# Reading a Minibinder Interface on a Stress-Response A/B Barrel Domain

How does a small helical protein hold a surface that is greasy and charged at once? The target is a stress-response A/B barrel domain-containing protein from Gelatoporiaceae. Its site sets nonpolar side chains (F68, F69, V72, I81, L84) among acidic ones (E66, E78) and polar ones (Q73, H77, Q85), with the strand residues H5 and S91 at one edge. A binder must cover the first group without leaving the others poorly matched.

All structures and binding effects described here are computed predictions; none has been measured.

Target sequence: MTVQHIVIAKFRNDESDEAKEQVFEKLSQLLGGIPAIKDFHVGPPILPGGARGFDFGMTLRFDDTEGFFEYVQHPNHEKIIAYLQPIVKESIAYPVDSPAQSKL

Starting binder, an 83-residue minibinder: SAEDRRLYRENRDVVEDAMRRQRAEIRRLRREGLNNAEIFFRGKAHVRRIMGEVRREHPDDPALQKLVRNLLYTVILENVPTH

In silico complex, binder last:
Amino acid sequence: MTVQHIVIAKFRNDESDEAKEQVFEKLSQLLGGIPAIKDFHVGPPILPGGARGFDFGMTLRFDDTEGFFEYVQHPNHEKIIAYLQPIVKESIAYPVDSPAQSKL
Amino acid sequence: SAEDRRLYRENRDVVEDAMRRQRAEIRRLRREGLNNAEIFFRGKAHVRRIMGEVRREHPDDPALQKLVRNLLYTVILENVPTH
């Protein structure tokens, strides 16, 4: 069963578009170094009016729960936590078990 | 998984002792007033200490070792905001 990890987050302060892009680039760099992540996306909401104040999100795909725990244990995960601590005031992290998978 | 539930049942004392110790450590770290990143980092160090004991006591059971380790990380993730 695949795992989809969903994270949405609020910045502590208003950020320029350029600052947000730097955050997304840094996160993508760190995530890209974690082999257990088979696919990921990071970015702002396309419908900000319905986003309840959340400024950006990310999705991570793993082949199974072991891949998710490999992510949690990876040194880059610690770097992500340290990087986001001073700039994010609130986040929701929601790993989803996917017993049925969409095929597109 | 069914395999994980079976391993839990067969090793309840080991699993529950480990989880109780991890929950107590997380509560202790919160009382010290550490920020969430520091609690996470120290929580991971505590997982390594517990897992050292589990590996010594159950060296031939990698499935049990993996189960306990994942449950100890789950204690952190459910109690410390993270990403």

In the starting model, the binder's helix 2 lays A37, F40, F41 and K44 along the target's H77, E78, I81 and Q85. Helix 3 brings K66, N70, Y73 and L77 to E66, F68, F69, V72 and Q73. The C-terminal loop, with T82 and H83, reaches H5, Y71 and S91. This is the first parent sequence. Each mutant below is compared with the parent sequence of its moment, and a mutation is carried forward only where the text says so.

## A37Y and N70R

A37 sits on helix 2 against the target's Q85, and N70 sits on helix 3, hydrogen-bonded to E66 and packed on F69. What happens when both become larger?

Prediction: with A37Y and N70R together, predicted binding is weaker, and the parent sequence stays. Y37 gains packing on the target's I81 and A82, while R70 keeps F69 but loses the hydrogen bond to E66. The loop also loses two hydrogen bonds to S91. Those losses may outweigh the added packing, but the pair cannot be separated.

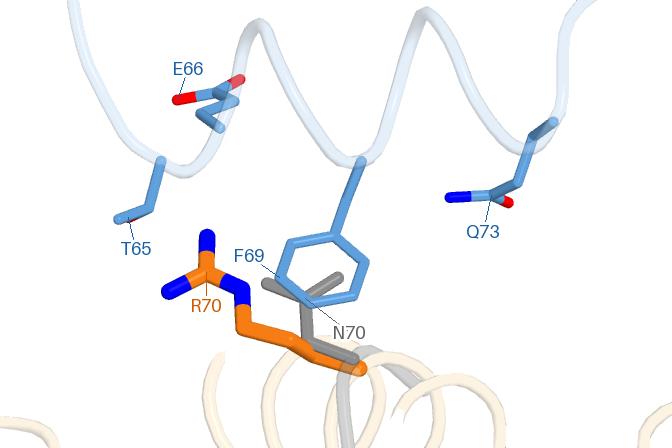
Close-up of N70R, with the old side chain gray, the new one orange and the target's T65, E66, F69 and Q73 blue. Throughout, dashed lines are the polar contacts of just the one model drawn; the description keeps to bonds found in a majority of the models.

## D4A and R30K

Both residues lie on helix 1, away from the target. Can mutations there matter?

Prediction: D4A plus R30K is computed to be favorable, and both mutations are carried forward. Neither position has a steady target contact before or after. The one gain is elsewhere, where the binder's N35 now packs on the target's Q85. The contacts do not explain the result, and neither mutation can claim it alone.

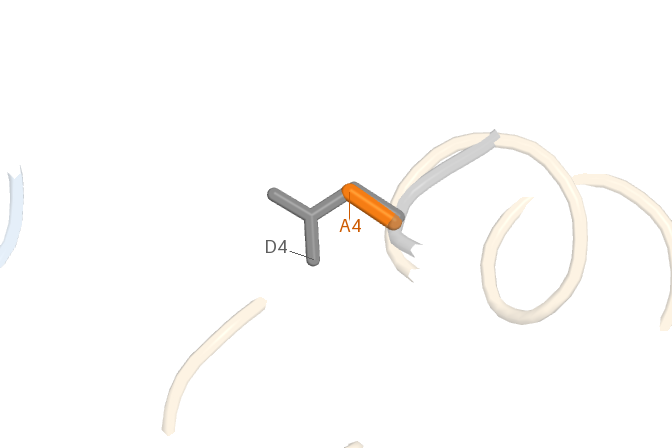
Close-up of D4A on helix 1, where no target residue is close enough to be drawn.

## R69W and L77K

On helix 3, R69 forms a salt bridge with the target's E66 and packs on Q73, while L77 packs on F68 and V72. What if the charged residue becomes aromatic and the greasy one becomes charged?

Prediction: for R69W with L77K, predicted binding is much weaker, and neither mutation is kept. The model no longer settles on a trustworthy placement, so there are no new contacts to read. A plausible inference is that the pair removes a positive charge facing E66 and sets another against nonpolar F68 and V72. Which change does more harm is unknown.

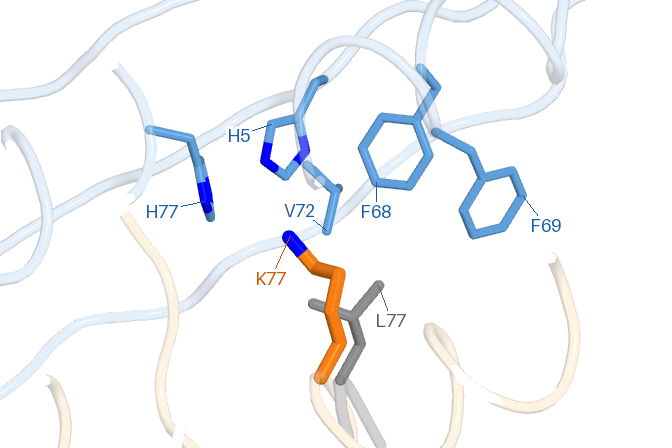
Close-up of L77K, with the target's H5, F68, F69, V72 and H77.

## H83Y

H83 is the binder's last residue. Its backbone hydrogen-bonds to the target's H5 and Y71, and its side chain packs on I81 and L84 and hydrogen-bonds to S91. Does a larger aromatic ring suit this spot?

Prediction: the H83Y mutant is computed to be favorable, and Y83 joins the parent sequence. The backbone hydrogen bonds remain. The side chain gives up its hydrogen bond to S91 but packs on I80, I81, L84, V88 and S91. The likely reason is that tyrosine's larger ring covers more of this mostly nonpolar pocket.

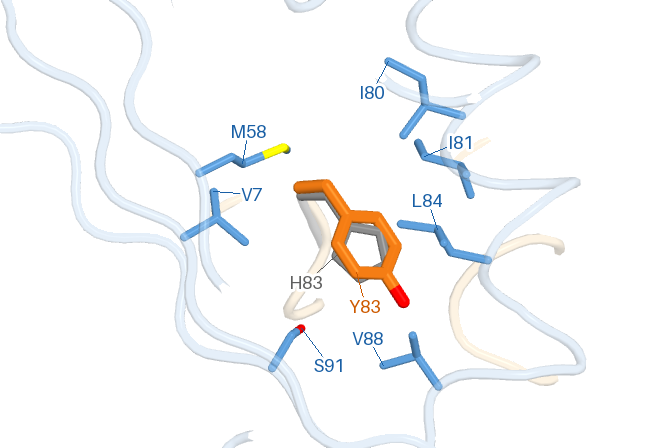
Close-up of H83Y, with the target's V7, M58, I80, I81, L84, V88 and S91.

## F40Y and Y83M

F40 on helix 2 packs on the target's V72, H77 and I81, and Y83 fills the loop pocket just described. Can F40 take a hydroxyl while Y83 trades its ring for a flexible, nonpolar chain?

Prediction: F40Y with Y83M leaves predicted binding much weaker, so the parent sequence is unchanged. Y40 gains hydrogen bonds to H77 and to the backbone of V72, yet no longer packs on V72. M83 reaches V7 and M58 but loses I81, V88 and S91, along with the backbone hydrogen bond to H5. Losing the aromatic ring at 83 may contribute, though the two mutations are not separated.

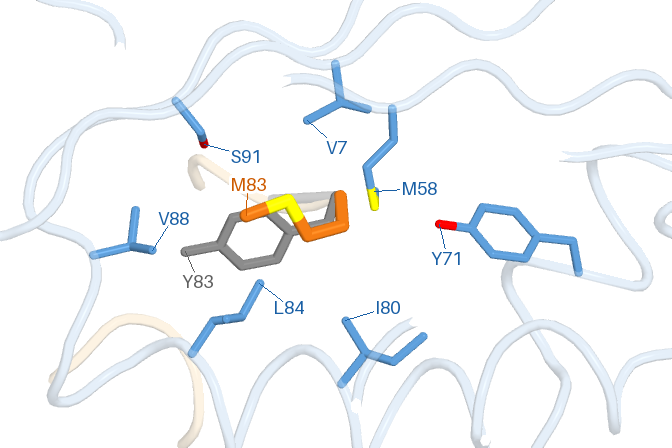
Close-up of Y83M, with the target's V7, M58, Y71, I80, L84, V88 and S91.

## F41Y

F41, next along helix 2, packs on the target's E78 and I81. What does one added hydroxyl do here?

Prediction: predicted binding is weaker for F41Y, which is not carried forward. Y41 keeps E78 but loses I81. Nearby, the binder's K44 loses its packing on E78 and its hydrogen bond to the backbone of Q73. The added polarity may fit poorly beside nonpolar I81.

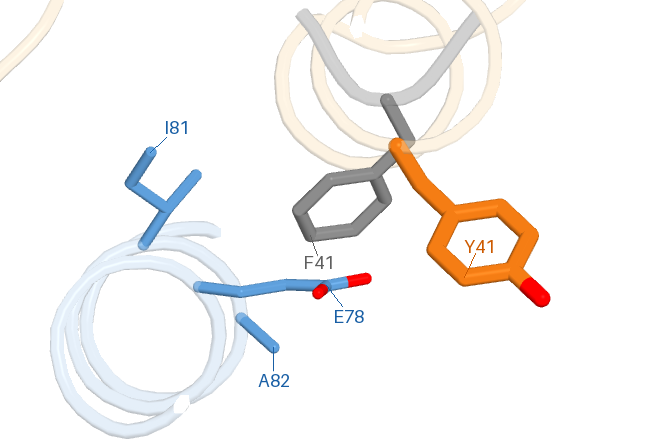
Close-up of F41Y, with the target's E78, I81 and A82.

## F40G and K66H

This mutant strips the side chain from F40, which packs on the target's V72, H77 and I81, and swaps K66, which packs on E66 from helix 3, for histidine. Is either side chain needed?

Prediction: the combination of F40G and K66H is computed to be strongly unfavorable, and the parent sequence stands. Neither new residue keeps a steady target contact, and T82 loses its backbone hydrogen bond to S91. Glycine has no side chain with which to cover the surface, a likely part of the loss, but K66H changes at the same time.

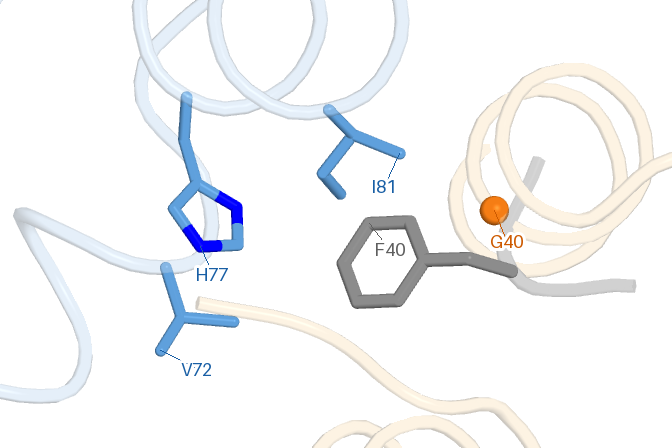
Close-up of F40G, with the target's V72, H77 and I81.

## V15I

V15 lies on helix 1 without touching the target. Does one extra methylene there register?

Prediction: V15I leaves predicted binding about the same, so it is not adopted. There is no steady target contact before or after, which agrees with the flat result.

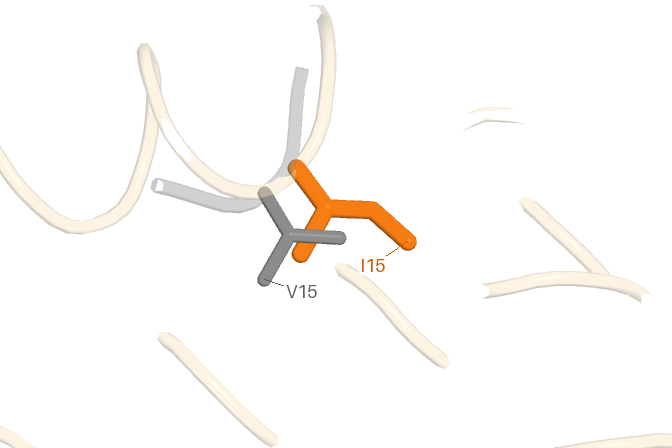
Close-up of V15I on helix 1, where no target residue is close enough to be drawn.

## P81S and Y83H

In the C-terminal loop, P81 only grazes the target's S91, while Y83 packs on I80, I81, L84, V88 and S91. Can new hydrogen bonds stand in for that packing?

Prediction: with P81S and Y83H, predicted binding is much weaker, and both are left behind. S81 does gain hydrogen bonds to S91, and H83 gains one to H5. But H83 now packs on A93 and P95 instead of its former neighbors. The extra polar contacts seem not to repay the lost nonpolar cover, although the pair hides each mutation's share.

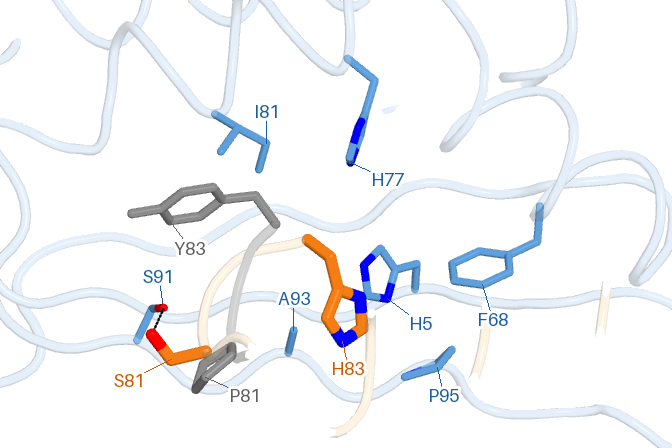
Close-up of Y83H and P81S, with the target's H5, F68, H77, I81, S91, A93 and P95.

## N11H

N11 is another helix 1 residue with no target contact. Does an aromatic, polar replacement change anything?

Prediction: the N11H mutant comes out level with its parent sequence, which is retained. H11 makes no steady target contact either, so the interface offers no reason for a shift.

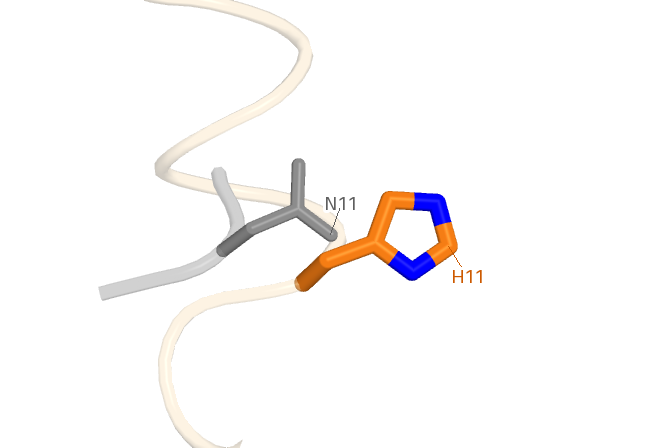
Close-up of N11H on helix 1, where no target residue is close enough to be drawn.

## A37I

A37 packs on the target's Q85, with nonpolar I81 nearby. Does a bulkier, greasy side chain help?

Prediction: A37I is computed to be strongly unfavorable, and A37 remains. I37 does add packing on I81, but N35 loses Q85, F41 loses I81, and K44 loses its hydrogen bond to the backbone of Q73. The added bulk may disturb its neighbors more than it helps.

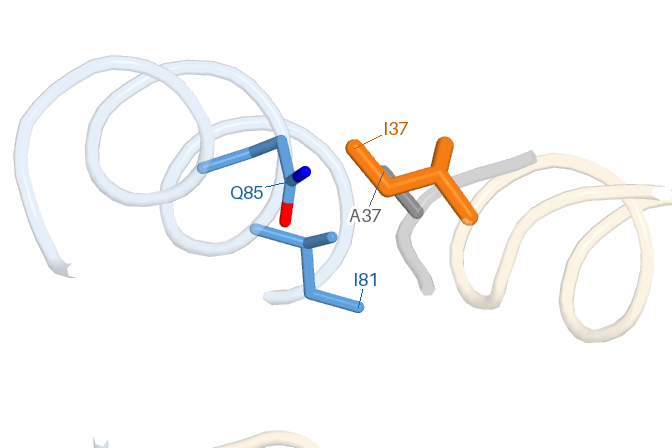
Close-up of A37I, with the target's I81 and Q85.

## K44T

K44 forms a salt bridge with the target's E78, packs on it, and hydrogen-bonds to the backbone of Q73. What if a short, uncharged threonine replaces it?

Prediction: for K44T, predicted binding is about the same, and the parent sequence keeps its lysine. T44 hardly meets E78, but the binder's R48 picks up a salt bridge with that residue. This replacement positive charge may offset the loss.

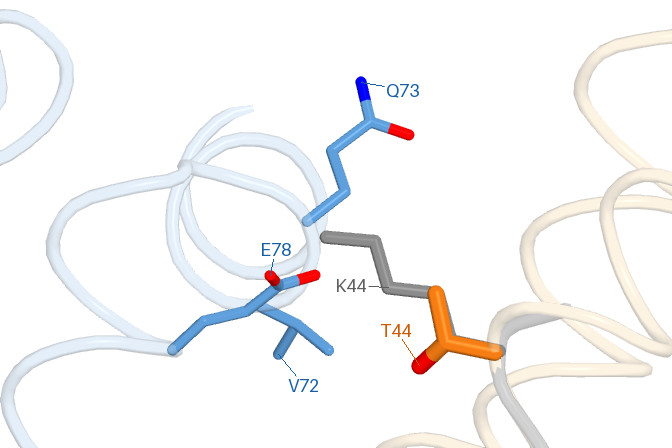
Close-up of K44T, with the target's V72, Q73 and E78.

## F40H

F40 still packs on the target's V72, H77 and I81. How does a smaller, more polar ring fare?

Prediction: predicted binding is stronger with F40H, and H40 is carried forward. This is not a simple tally of contacts, since H40 keeps only I81. Around it, N36 gains a backbone hydrogen bond to Q85, A37 reaches I81, and K44 hydrogen-bonds to the backbone of V72 instead of Q73. Yet F41 loses I81 and N70 loses its hydrogen bond to E66, so the contacts do not fully explain the gain.

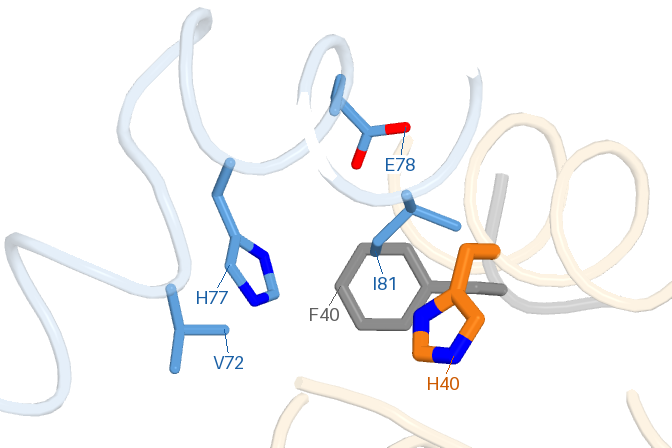
Close-up of F40H, with the target's V72, H77, E78 and I81.

## N70M

N70 on helix 3 now packs on the target's F69 without a hydrogen bond to E66. Would a longer, nonpolar side chain serve better?

Prediction: the N70M mutant has weaker predicted binding, and N70 stays. M70 still packs on F69, so the direct contact hardly changes. Elsewhere, K44 loses its salt bridge with E78 and N36 its backbone hydrogen bond to Q85. Why a change at 70 would cause this is not clear.

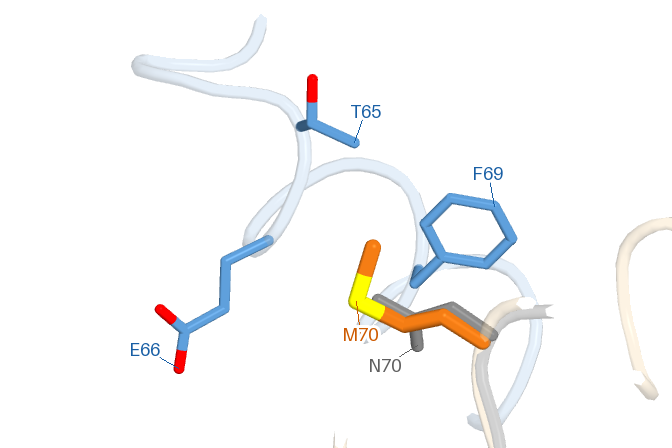
Close-up of N70M, with the target's T65, E66 and F69.

## Y83R

Y83 now packs on the target's I81, L84, V88 and S91. Can a long, positively charged side chain take its place?

Prediction: Y83R is computed to be strongly unfavorable, and Y83 is retained. R83 shifts to V88, K89 and E90, loses the backbone hydrogen bonds to H5 and Y71, and comes close to the target's R12. Like charges repel, a probable part of the penalty.

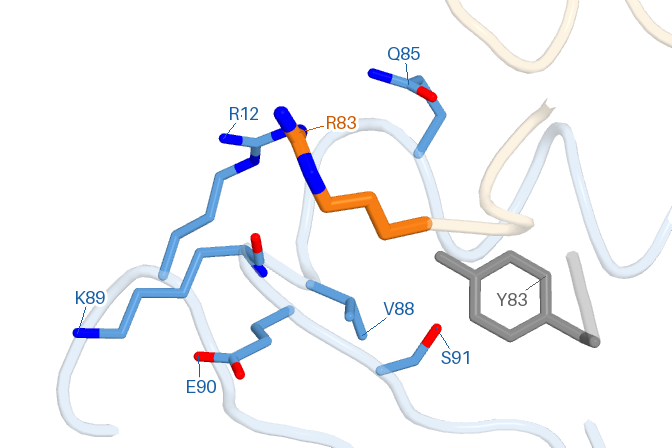
Close-up of Y83R, with the old binder laid onto the new pose and the target's R12, Q85, V88, K89, E90 and S91.

## N35D and K66S

N35, just before helix 2, packs on the target's Q85, and K66 packs on E66. What do an acid at 35 and a short hydroxyl at 66 do?

Prediction: N35D with K66S leaves predicted binding about the same, so neither is adopted. D35 adds a hydrogen bond to Q85 and S66 one to E66, while A37 loses I81. These small gains and losses may balance.

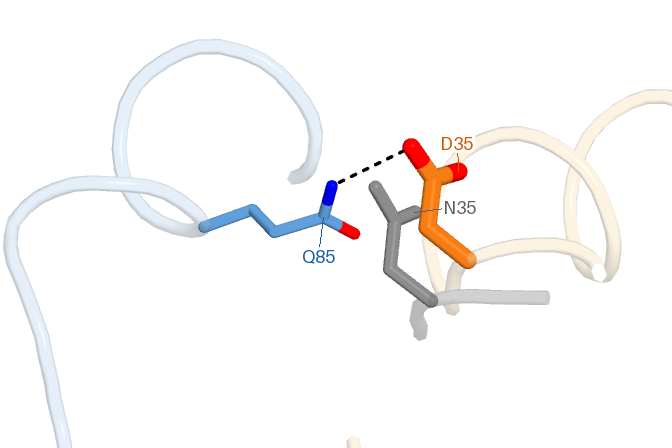
Close-up of N35D, with the target's Q85.

## The resulting design

The best design carries D4A, R30K, F40H and H83Y, and its predicted binding is far stronger than the starting design's.

Final binder: SAEARRLYRENRDVVEDAMRRQRAEIRRLKREGLNNAEIHFRGKAHVRRIMGEVRREHPDDPALQKLVRNLLYTVILENVPTY

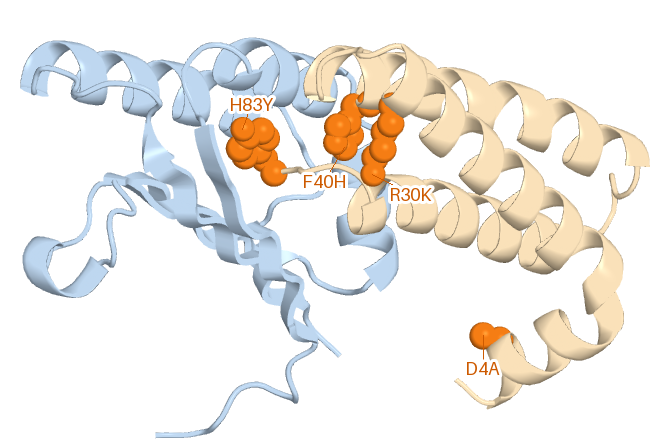
The whole final complex, with the target pale blue, the binder pale orange and the side chains that differ from the start as orange spheres.

## What this target wants from a binder

The predictions favor a tyrosine at 83, where an aromatic ring covers the target's I81, L84 and V88 while the backbone holds H5 and Y71. Arginine there is strongly disfavored, and methionine and histidine also fare badly, though each came with a second mutation.

On helix 2, they favor a small residue at 37, phenylalanine at 41 and histidine at 40. Glycine and tyrosine at 40 appear only in poor pairs. A positive charge near E78 looks useful, but K44 need not supply it if R48 can.

On helix 3, N70 is best left alone. R69 facing E66 and L77 against F68 and V72 are worth keeping, though they were only tested together. K66 seems more negotiable.

Avoid bulk at 37, charge in the pocket at 83, and trading nonpolar cover for extra hydrogen bonds. Helix 1 is mostly quiet: V15I and N11H change little, while the gain from D4A and R30K remains unexplained.